# Designing a minibinder for bacterial FMN reductase (NADH) RutF

Target sequence: MEDFKLALQRLAKAVAVITTADKHGRYAMSATAVSELSMDPPSMLICVNKSASLYPVLESGAPFIINILHHQQADISIACSGKIKGEARFEVGNWIETASGVHRLNGAQASIICQNVKTIEFGTHAIFIGEVNEVFTDSTPDPLVYVDRRYGKVEGTKPA

Starting binder: SFFEFDLDYDNASMEELKSILEFAYEIGQARTYEEMEDFLKKYFGYEDLDEDLEEFAKELVAQ

In silico complex, binder last:
């Protein structure tokens, strides 16, 4: 177990805020368990703890947005992962309502609007698969990173 | 454990709080002692800094 935790701390991750909504309101949760899945159809996956407040909303098939954060948006990540709960999370950052009623984060590195198409449960979490409907992308790559239990940023991006 | 799969700062450790303050300073979100106090109060519910965190914040501002 401790060896597995240490290995996971070595996995550098982009930081995202997952947003969704239902008839009762809107929801936000910080996440790093986010990945592209397929290009045909264009699709993403997210892994969400069953204890998360937005889990039953996603389980009901609600659309969701993956807001990939800019390194200057660490405060938004902290707001959406801690003591601030519910609607108050949206008081940090500038949020824009989309046609689906789900809010996207203005100034994010990218916002990926997903139609919720499949749920796969495993252990304490479920995978939610989203087919991509629309994307918004910032002009300059400068993402927020999480590695070794720390926030970070990328210095001087270079072609592979 | 929470950071391996979930980002959860509900009960952040002293080490985690210091790391967050250092990053907030680096990116300009908390540059003064007062801004660090406000940051910790807003996001972590601190009313007053303990001595260790106070000393860390003062050293960070002084660099």

All structures here are modeled, so read every binding effect as a prediction rather than a measurement.

## Trial 1: L7P + Q29E

Would L7P + Q29E strengthen the binder's grip? No, predicted binding is far weaker than for the template, the best design so far, which at this point is the starting binder.

In the template, loop residue L7 rests against target S30, T32 and Y146, while Q29 hydrogen-bonds to target D75 and the Q72 backbone. The variant cannot be placed reliably. Proline may distort the loop, and glutamate may repel D75.

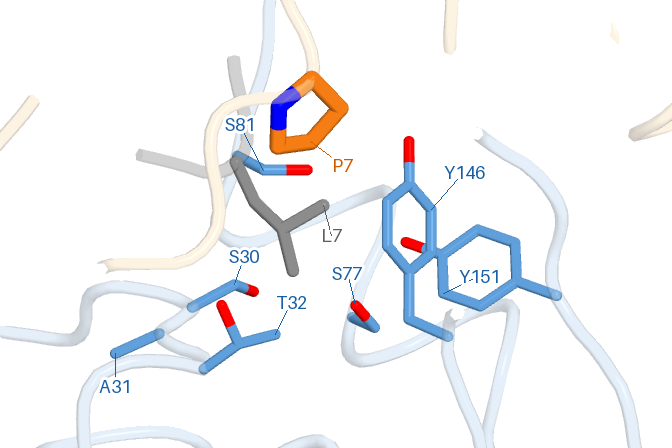
L7P laid onto the earlier pose near target S30, T32 and Y146, with the old side chain gray, the new one orange and target residues blue. Throughout, dashed lines are the polar contacts of just the one model drawn; the description keeps to bonds found in a majority of the models.

## Trial 2: I27V + Q29E

True or false: I27V + Q29E would cost the binder some binding. True, and the predicted loss is large.

I27, in the first helix, touches target H71 and Q72. Valine shortens that side chain, and glutamate again brings negative charge toward target D75. With no dependable pose, either replacement could be responsible.

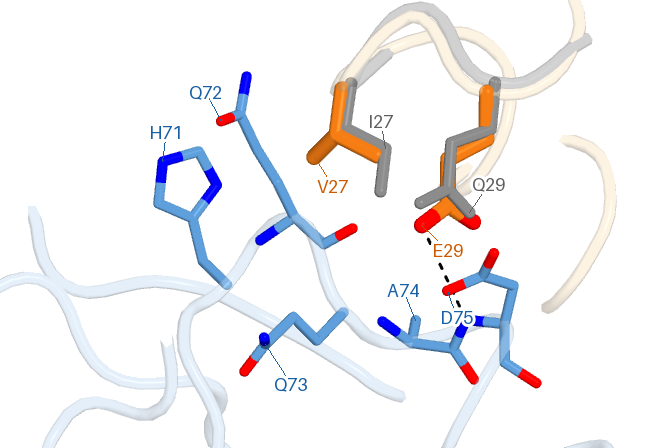
I27V and Q29E beside target H71, Q72 and D75.

## Trial 3: L7A + F39I

Does L7A + F39I impair binding? Yes, severely, according to the prediction.

Alanine removes most of the side chain that meets target S30, T32 and Y146. In the second helix, isoleucine replaces a ring that leans on target I78. The pose becomes uncertain, plausibly because nonpolar contact shrinks.

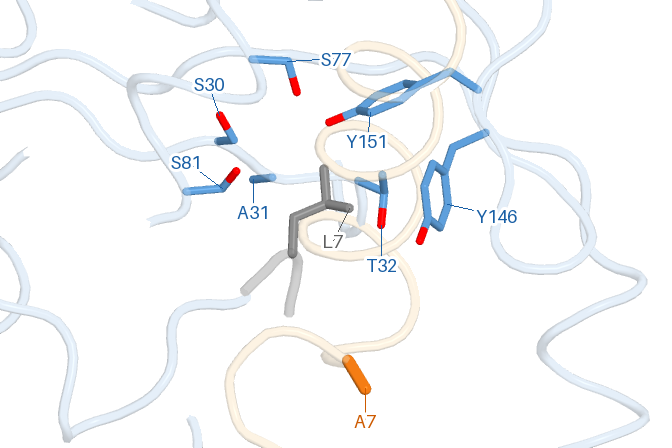
L7A laid onto the earlier pose near target S30, T32 and Y146.

## Trial 4: D8F + F23V

If the binder carried D8F + F23V, would binding get stronger? No, it is predicted to weaken sharply.

Loop residue D8 only grazes target S81, whereas F23, in the first helix, nestles among target A74, L144, Y151 and G152. No trustworthy pose emerges. Valine probably underfills that site, though the new ring at position 8 could also interfere.

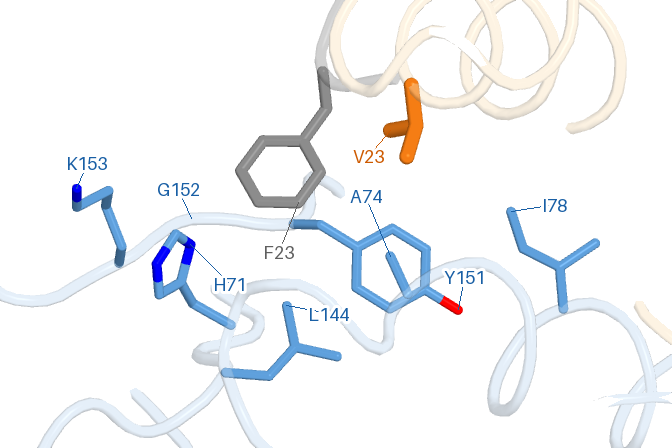
F23V among target A74, L144, Y151 and G152.

## Trial 5: Q29K + Y43H

Does Q29K + Y43H leave the target bound more firmly than the template does? No, less firmly in the model.

K29 keeps the hydrogen bond to the target's Q72 backbone but loses the one to D75, despite their opposite charges. In the second helix, H43 still touches target D75, I78 and A79, but trades I84 for V92. Its smaller, more polar ring may suit this largely nonpolar patch less well.

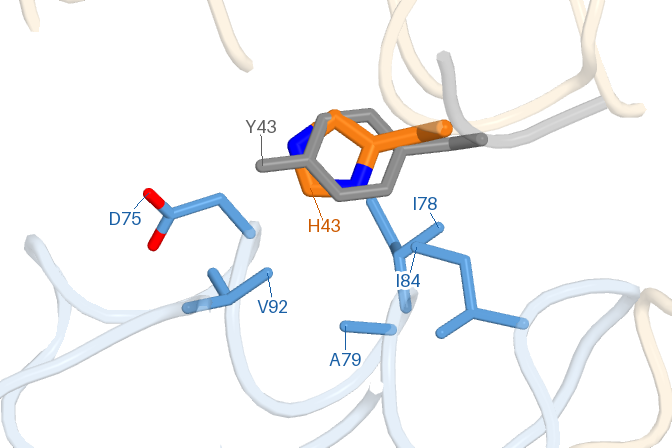
Y43H with target D75, I78, A79, I84 and V92.

## Trial 6: E4D + F39V

Is E4D + F39V a gain, a loss or a wash? A large predicted loss.

Loop residue E4 touches target L8 and hydrogen-bonds to target Q9, while F39 meets target I78. Both replacements shorten the side chain and may leave it out of reach, but the pose is too uncertain to tell.

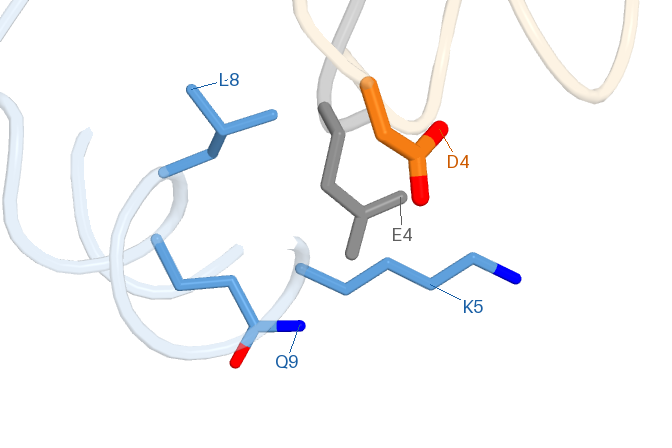
E4D near target K5, L8 and Q9.

## Trial 7: D6G + D10E

Would D6G + D10E tighten the grip? Yes, predicted binding strengthens, and this design becomes the template.

D6 hydrogen-bonded to target N49 and H125; G6 instead bonds through its backbone to target Y146. E10 gives up hydrogen bonds to target K83, keeps the salt bridge to K85 and touches G82. Binder Y9 also settles against target Y146. Glycine's flexibility and glutamate's reach may let the loop seat better, although their contributions cannot be separated.

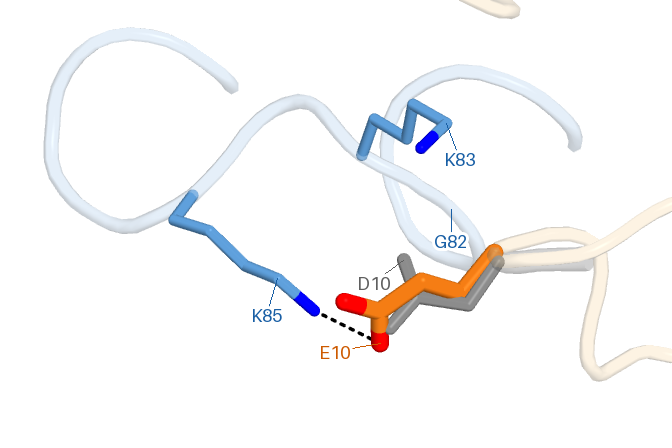
D10E beside target G82, K83 and K85.

## Trial 8: G6Y + I27L

True or false: G6Y + I27L would sacrifice some binding. True, a great deal is predicted to go.

Tyrosine adds bulk and restricts the backbone where G6 bonds to target Y146. Leucine shifts the branching of a side chain that lies against target Q72. Either might spoil the fit, and the model finds no convincing placement.

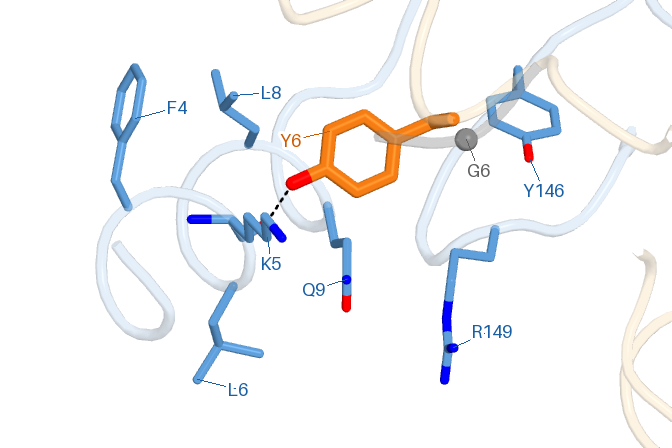
G6Y near target L8, Q9, Y146 and R149.

## Trial 9: F2G + F44D

Does F2G + F44D harm binding? Yes, the predicted damage is large.

Position 2 has no lasting target contact before or after. In the second helix, D44 still touches target I78 and adds a hydrogen bond to the K83 backbone, but a charged group beside isoleucine is probably a poor substitute for a ring. Despite new loop contacts, binder Y9 loses its hold on target Y146.

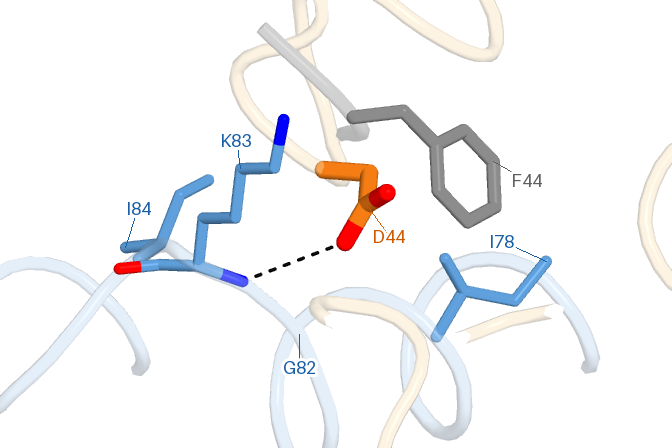
F44D beside target I78 and K83.

## Trial 10: F5L + G45W

With F5L + G45W, would binding get stronger? No, it is expected to weaken instead.

In the opening loop, F5 touches target L8, whereas L5 meets target K5. Loop residue W45 lies against target K83, which glycine only brushed. Binder F2 and F3 gain contacts, but Y9 no longer rests against target Y146, which may outweigh the additions.

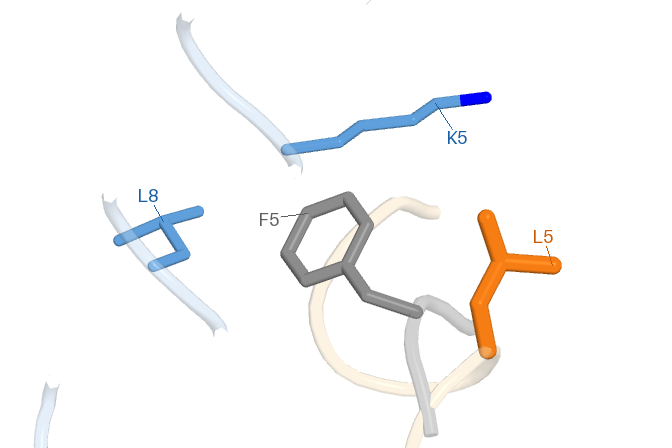
F5L near target K5 and L8.

## Trial 11: F3Y + S19A

Is the target held more firmly with F3Y + S19A? No, the model has it held less firmly.

Neither ring at position 3 contacts the target consistently. In the first helix, S19 only skims target R149 and R150, while A19 sits against R150. These contacts do not explain the decline.

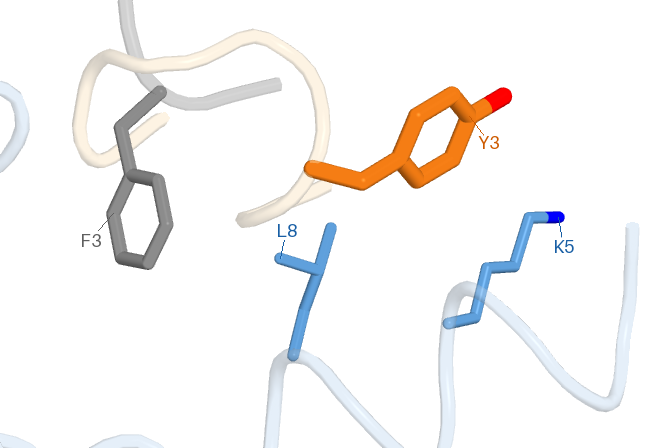
F3Y near target K5 and L8, with the old binder laid onto the new pose.

## Trial 12: I27H + F44V

Gain, loss or wash for I27H + F44V? A heavy loss, as modeled.

Histidine puts a polar ring where I27 meets target Q72, and valine shrinks the side chain facing target I78. Both could loosen the helices' fit, but no reliable pose is available to check.

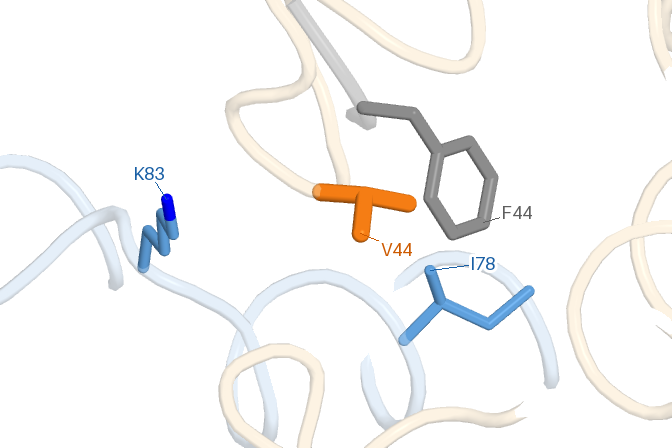
F44V near target I78 and K83.

## Trial 13: F39M + Y43W

Would F39M + Y43W strengthen the hold? No, the computed grip is far weaker.

M39 loses steady contact with target I78. W43 keeps target D75 and I78 but leaves A79, I84 and V92, suggesting that tryptophan is too bulky to seat as tyrosine does.

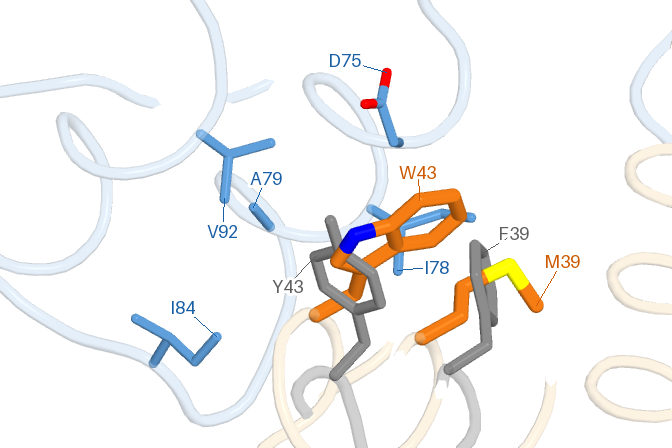
F39M and Y43W with target D75, I78, A79, I84 and V92.

## Trial 14: F2Q + Y43Q

True or false: F2Q + Y43Q would give up some binding. True, and by a wide predicted margin.

Position 2 again makes no stable contact. Q43 retains only target D75, abandoning I78, A79, I84 and V92, and binder G6 loses its bond to target Y146. Replacing the ring with a polar amide is the likelier cause.

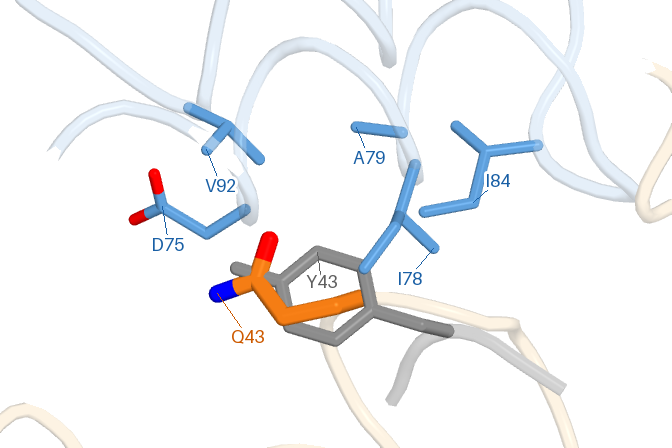
Y43Q with target D75, I78, A79, I84 and V92.

## Trial 15: F3L + I27T

Does F3L + I27T hurt binding? Yes, greatly in the prediction.

L3 merely brushes target H125, where F3 had no steady partner. T27 keeps its backbone hydrogen bond to target Q72 but loses the close packing there. Nearby, binder Q29 loses its bond to the Q72 backbone, so the smaller, polar threonine may unsettle this region.

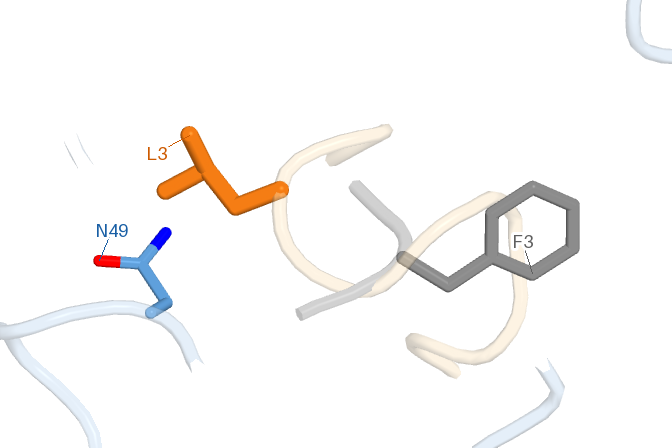
F3L near target N49, with the old binder laid onto the new pose.

## Trial 16: A24M + Y43F

If the binder carried A24M + Y43F, would binding get stronger? Yes, it is predicted to, and this design becomes the template.

In the first helix, M24 just reaches target A74, where alanine had no steady contact. F43 keeps tyrosine's contacts with target D75, I78, A79, I84 and V92. Binder Q29 gains a hydrogen bond to the target's Q72 side chain and stops resting against D75. Dropping the hydroxyl may suit the nonpolar patch, but methionine could also contribute.

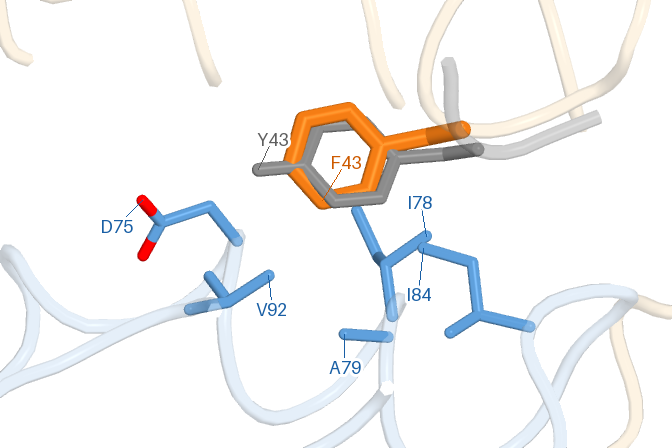
Y43F with target D75, I78, A79, I84 and V92.

## The resulting design

The best design overall carries D6G + D10E + A24M + Y43F. It has a confidently modeled interface and better predicted binding than the starting binder.

Final binder: SFFEFGLDYENASMEELKSILEFMYEIGQARTYEEMEDFLKKFFGYEDLDEDLEEFAKELVAQ

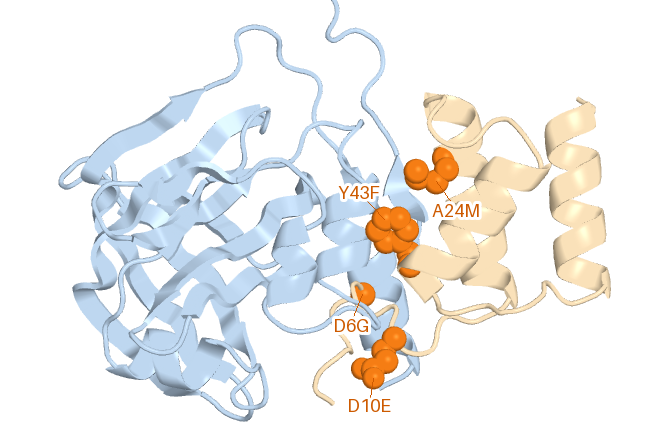
The whole final complex, with the target pale blue, the binder pale orange and side chains that differ from the start as orange spheres.

## What this target wants

Replacements always came in pairs, so single-position preferences are inferences.

The predictions favor nonpolar coverage of target I78 by binder I20, F39, F43 and F44. Position 43 appears to need a six-membered aromatic ring, as variants with histidine, tryptophan or glutamine all fare worse. The models also favor F23 against target L144 and Y151, with I27 and a neutral, hydrogen-bonding Q29 at target Q72.

In the binder's opening loop, they favor F5 against target L8, and a flexible G6, nonpolar L7 and aromatic Y9 around target Y146. Acidic binder residues E10 and E16 pair with target K85 and R149, respectively.

The predictions argue against shrinking the nonpolar anchors, charging positions 29 or 44, adding bulk at position 6, and accepting new peripheral contacts at the expense of those with target Y146.